A tryptophan in a surface loop was the most distinctive residue of this site on 1-pyrroline-5-carboxylate dehydrogenase from Gammaproteobacteria. Facing it was a 63-residue minibinder that made its contacts through two helices. Every structure and binding outcome described here was computed, and none was measured.

Target sequence: MIKQIFSVDLYIRIYANKYIIRDITNPAAPEQTFESPDAFTTERLLVGRFSVGESVLKNAIKVFCSKKWLTPSPRVLIQPMDMTEGGLSEVEDRLFRELALGAGARKVVIWVGKELSVIEAQEKLDTKG

Starting binder: SIEAAKKRFKEEMKEMKESYKEALKEAAGSKRAEAATKRLYKRQGDDGLDLYEKYIKKLKAAQ

The predicted pose of the binder on its target:
Amino acid sequence: MIKQIFSVDLYIRIYANKYIIRDITNPAAPEQTFESPDAFTTERLLVGRFSVGESVLKNAIKVFCSKKWLTPSPRVLIQPMDMTEGGLSEVEDRLFRELALGAGARKVVIWVGKELSVIEAQEKLDTKG
Amino acid sequence: SIEAAKKRFKEEMKEMKESYKEALKEAAGSKRAEAATKRLYKRQGDDGLDLYEKYIKKLKAAQ
């Protein structure tokens, strides 16, 4: 396990009104669940109340970004776990990218499909997208 | 100070290198895991150097 010293990579699964986040730079660490106190999921969109979802995600990401002397913005892999039948529309893809960037990410990769292992998530983040 | 920043950065790079050696031992027997570990180490080093150089430039500009 490489100690997280400078940058962090996060694997973020989005469910209705919650995020489950894993630090894939430090795979021995357990994933953490961040439930939204106010609903961000709406009837038609997993993150329909964007400002609510962004605020919760921003606070959640801070938990993983240590307050070390050199504290970088993380790279994130976003996986919506619901409301993905037929794949993501261009609008939905843009929504998730803007959500992650607004929450503090410096690079965003979107994945729809099966839940990924740590190595699979690392590989997805190492691609162009 | 600039001198303190250099000392701290050297210590953190050494610490990261030591953790990399341990991570490679954990990846032993899997070329996929080994490749992922090597990419992570390179990225951590590149990011660290970039942040350090920017920080040093900021300190020099403030003097």

In the starting model, helix 1 lay along target Ile5, Phe6 and Trp69. Helix 2 ran from a charged patch on the target (Asp9, Arg75, Glu123, Asp126) back to Trp69 and Leu70. All mutations were in the binder, and each variant was built on and compared with the incumbent, the best design up to that point.

## Variant 1

With E12K+R39K+Q44Y+Y55F, predicted affinity fell sharply. Binder Gln44 had hydrogen-bonded to target Ser7 and the Phe6 backbone, an arrangement a bulky tyrosine might not reproduce. Binder Glu12 and Tyr55 had touched target Trp69, while binder Arg39 had paired with target Asp126. No reliable pose emerged, and the damage could not be assigned to any one mutation.

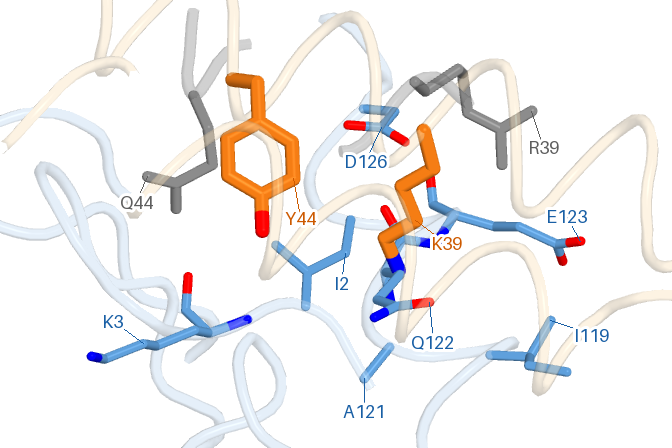
Q44Y and R39K are overlaid on the earlier pose, with old side chains gray, new ones orange, and target residues, including Gln122, Glu123 and Asp126, blue. The close-ups each come from a single predicted structure, whose polar contacts are dashed; the text goes by what most predictions agree on, which may be fewer bonds.

## Variant 2

E12F+A36Y made predicted binding stronger. On helix 1, Glu12 had rested against target Ile5, Phe6 and Trp69, a greasy setting for a carboxylate; the phenylalanine packed against Phe6 and Leu70. On helix 2, Ala36 had only grazed target Gln122, whereas tyrosine lay against it and hydrogen-bonded to target Asp9. Either mutation could explain the gain, and both entered the incumbent.

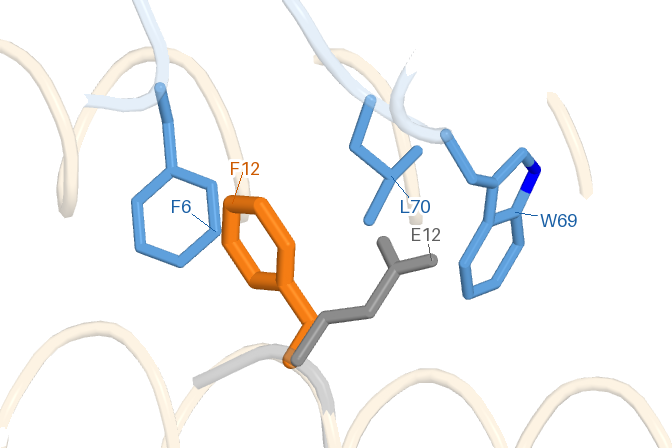
E12F is shown beside target Phe6, Trp69 and Leu70, with the old binder laid onto the new pose.

## Variant 3

Y36E sent computed binding far down. The binder could no longer be placed with confidence. Glutamate removed the ring that had leaned on target Gln122 and put an acid where the hydroxyl had bonded to target Asp9, so lost packing and charge repulsion were both plausible causes.

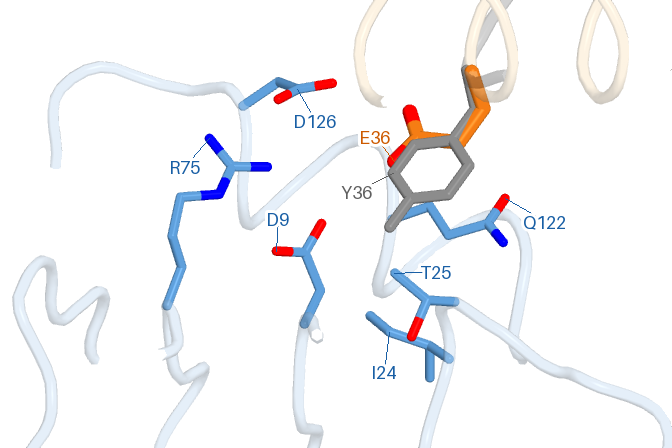
Y36E is overlaid on the earlier pose near target Asp9, Gln122 and Asp126.

## Variant 4

R43Q was expected to reduce affinity greatly. Binder Arg43 had formed a salt bridge with target Asp9 and packed against target Arg75, despite the positive charges of that residue and nearby Arg106. Neutral glutamine gave no dependable pose, suggesting that the bridge and packing outweighed the repulsion.

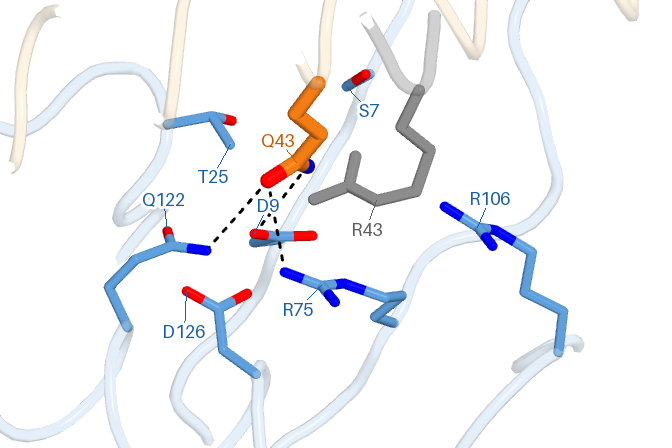
R43Q appears with target Asp9, Arg75 and Arg106.

## Variant 5

Under A5L+F12W+R32M+Y36F, the modelled interface deteriorated badly. Methionine could not keep binder Arg32's salt bridge to target Glu123, and phenylalanine lacked the hydroxyl that had reached target Asp9. The helix 1 mutations added bulk near target Phe6, Trp69 and Leu70. With the pose uncertain, these effects could not be separated.

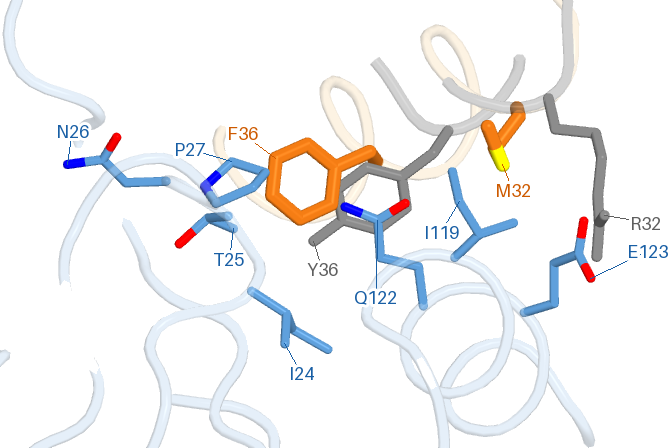
Y36F and R32M are laid onto the earlier pose near target Ile119, Gln122 and Glu123.

## Variant 6

A5M+Y36N+Q44M+L51V left predicted binding much weaker. No trustworthy complex was obtained. Asparagine may have been too short to replace binder Tyr36 at target Asp9 and Gln122, and valine offered less surface to target Leu70 and Pro72. The methionines, at positions facing target Trp69 and Phe6, could also have contributed.

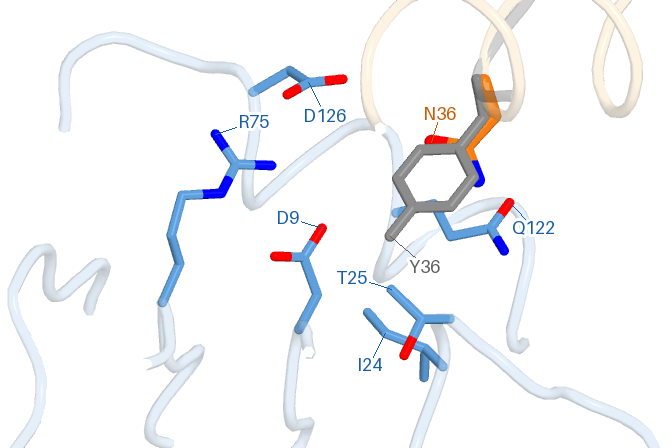
Y36N is superimposed on the earlier pose beside target Asp9, Thr25 and Gln122.

## Variant 7

After F9L+L40G+Q44K+Y52L, predicted affinity dropped steeply. Binder Phe9 and Tyr52 had covered target Trp69 and Leu70, while binder Leu40 and Gln44 had met target Thr25 and Phe6, respectively. Glycine removes packing and tends to destabilize helices, making L40G a suspect, but the new contacts were unresolved.

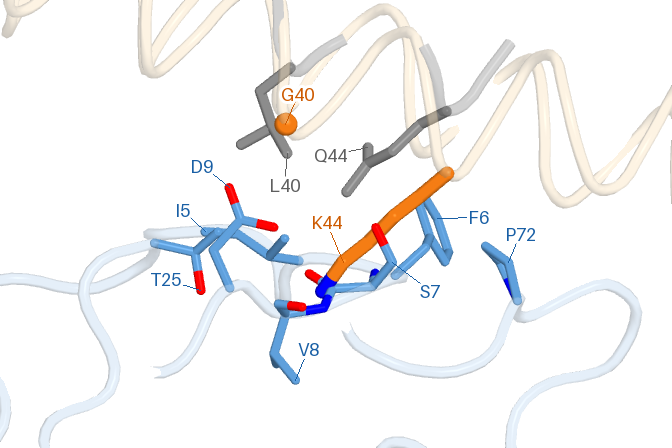
Q44K and L40G are overlaid on the earlier pose near target Phe6, Ser7 and Thr25.

## Variant 8

F9I+A33I brought a large fall in computed binding. The ring of binder Phe9, which had touched target Trp69 and Leu70, gave way to a branched aliphatic group. Binder Ala33 had made no consistent target contact. Isoleucine may have fitted poorly in either helix, but there was no credible pose to inspect.

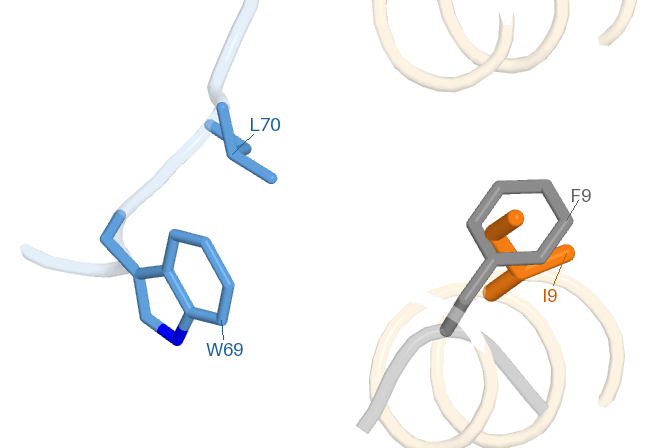
F9I is shown with target Trp69 and Leu70.

## Variant 9

Y36T weakened predicted binding. Threonine lost the hydrogen bond to target Asp9 and the packing on Gln122, touching target Met1 instead as the binder shifted. Binder Phe12 also left target Leu70 for Ile5 and Trp69. Keeping a hydroxyl was apparently insufficient without tyrosine's reach and ring.

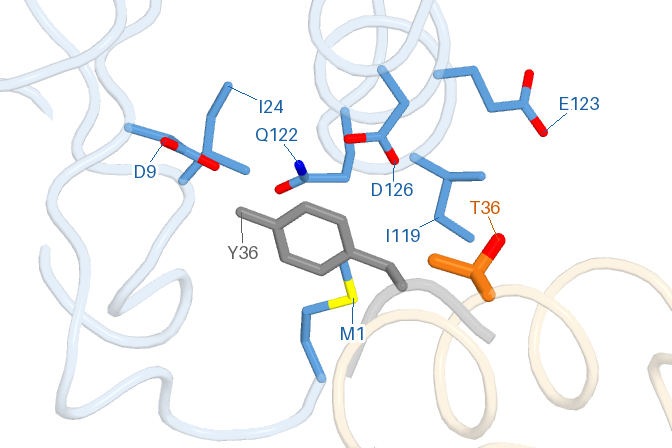
Y36T appears among target Met1, Asp9 and Gln122.

## Variant 10

Predicted affinity fell with A5W. The tryptophan packed against target Trp69, which alanine had scarcely reached, but binder Tyr52 lost target Trp69 and Leu70, and binder Asp47 lost target Pro72. The new contact seemed to cost more than it contributed.

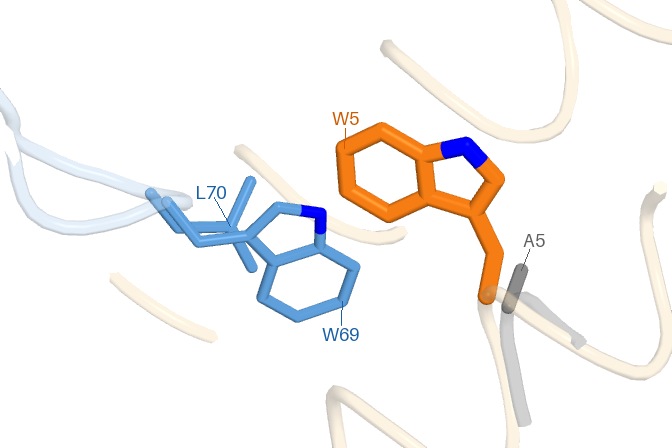
A5W is drawn beside target Trp69 and Leu70.

## Variant 11

With E15A+Q44R+Y52V+Y55K, predicted affinity rose sharply. Binder Arg44 kept glutamine's packing on target Phe6 and added a hydrogen bond to the Ser7 backbone, a good use of a long side chain with a donor tip. Binder Val52 and Lys55 still touched target Trp69, so rings were apparently unnecessary there.

The gain came although binder Ala15 gave up a salt bridge to target Lys68, and binder positions 9 and 52 lost contact with target Leu70. No mutation could be credited alone, and all four were carried forward.

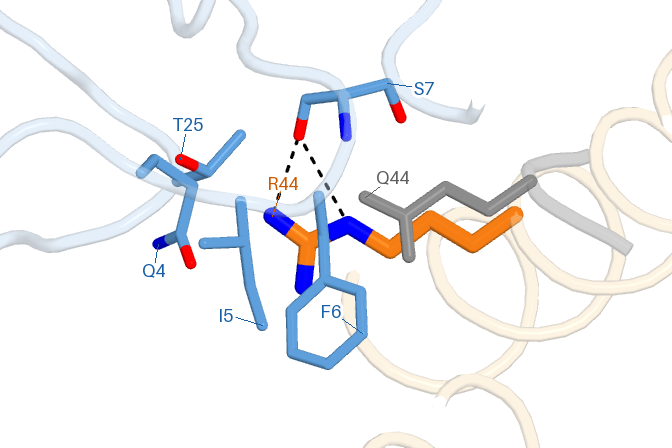
Q44R is shown with target Ile5, Phe6 and Ser7.

## Variant 12

R8Y+L40V+R44A+D47E caused the modelled interface to deteriorate severely. Alanine could not supply binder Arg44's hydrogen bond to target Ser7. The other mutations altered residues that had met target Trp69 (position 8), Thr25 (position 40), and Pro72 and Arg106 (position 47). The binder's placement became unreliable, leaving the cause open.

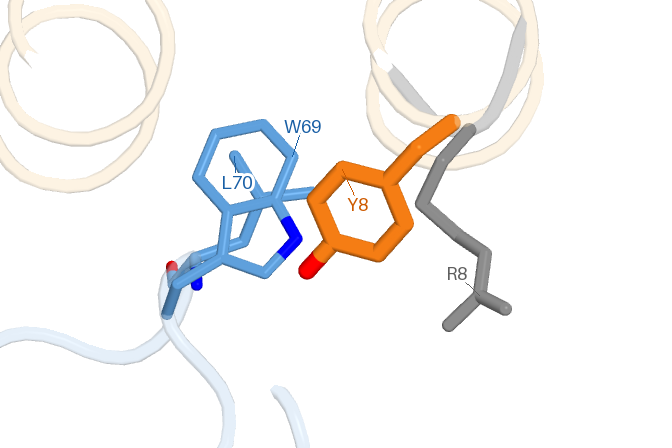
R8Y is laid onto the earlier pose near target Trp69 and Leu70.

## Variant 13

F12W alone made predicted binding far weaker. Binder Phe12 had nestled against target Phe6 and Leu70, and tryptophan yielded no convincing pose. Both residues are aromatic, so the indole's size or shape was the likely problem. This mutation may also have contributed to the loss in variant 5.

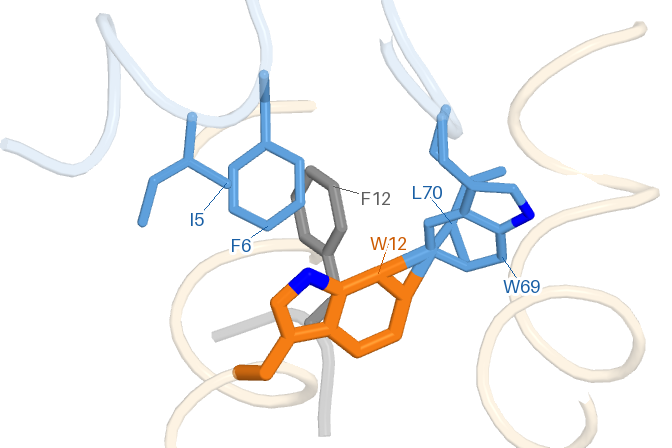
F12W appears with target Phe6, Trp69 and Leu70.

## Variant 14

Computed binding went down steeply with R39D. Binder Arg39 had lain against target Asp126 and formed a salt bridge with it. A short acid probably turned that attraction into repulsion, although no well-defined complex remained to show it.

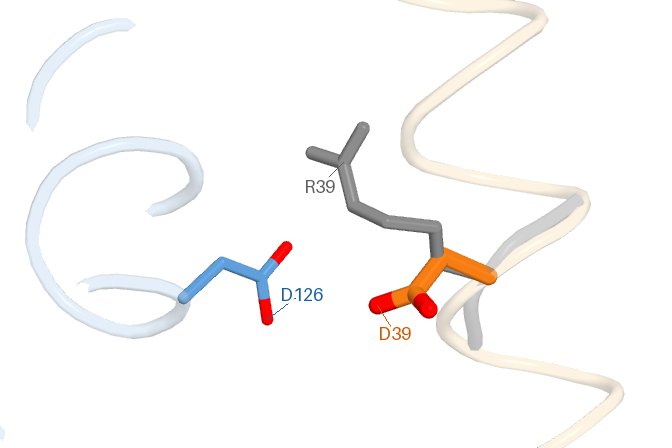
R39D is shown with target Asp126.

## Variant 15

G48A was expected to enhance affinity, and it joined the incumbent. Alanine, like glycine, only brushed target Leu70, so the contacts did not explain the gain. Alanine's greater helix propensity may have steadied helix 2.

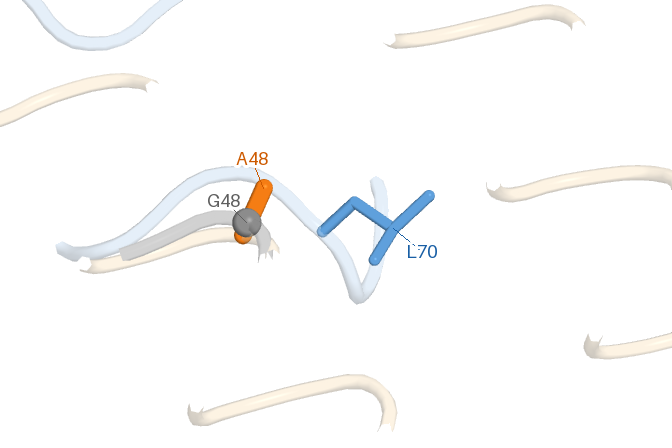
G48A is drawn next to target Leu70.

## Variant 16

A5L+F12Y lowered predicted affinity greatly. Leucine added bulk where binder Ala5 already touched target Trp69, and tyrosine added a hydroxyl to the ring facing target Phe6 and Leu70. Crowding or a buried polar group could have been responsible, but the pose was too uncertain to tell.

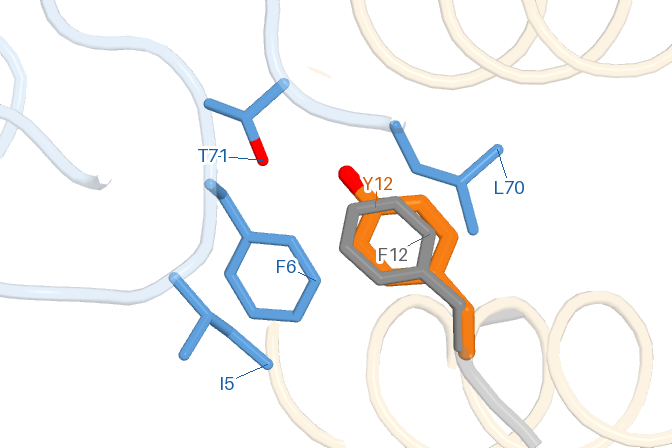
F12Y is overlaid on the earlier pose near target Phe6, Leu70 and Thr71.

## The final design

Variant 15 was the best overall, with far stronger predicted binding than the start and a confidently modelled interface. It carried E12F+E15A+A36Y+Q44R+G48A+Y52V+Y55K.

Final binder: SIEAAKKRFKEFMKAMKESYKEALKEAAGSKRAEAYTKRLYKRRGDDALDLVEKKIKKLKAAQ

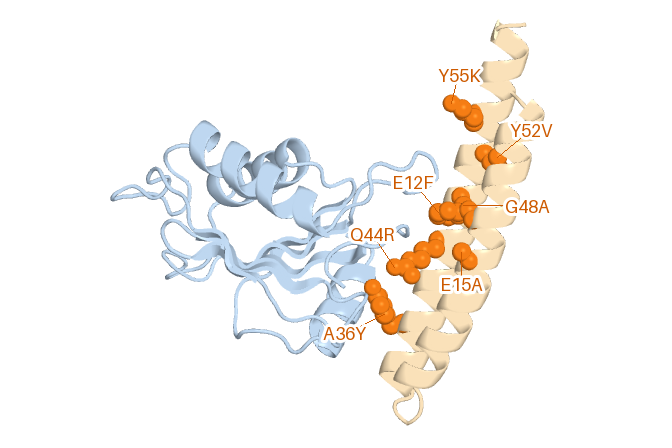
The whole final complex is shown with the target pale blue, the binder pale orange, and side chains that differ from the start as orange spheres.

## What the predictions favored

At the target's hydrophobic loops, the predictions favored phenylalanine at binder position 12, against target Phe6 and Leu70. Binder Ala5, Val52 and Lys55 sufficed around target Trp69, with binder Leu51 on target Leu70 and alanine preferred over glycine at position 48. Binder Arg44 reached the target Ser7 backbone, although its benefit was never isolated.

At the charged patch, they favored long side chains with suitable tips: binder Tyr36 and Arg43 for target Asp9, and binder Arg39 for target Asp126. Salt bridges from binder Arg32 to target Glu123 and from binder Asp47 to target Arg106 were retained, but neither was tested alone.

The clearest things to avoid in the binder, by these predictions, were acids at 36 or 39, a short side chain at 36, loss of the arginine at 43, and tryptophan at 5 or 12.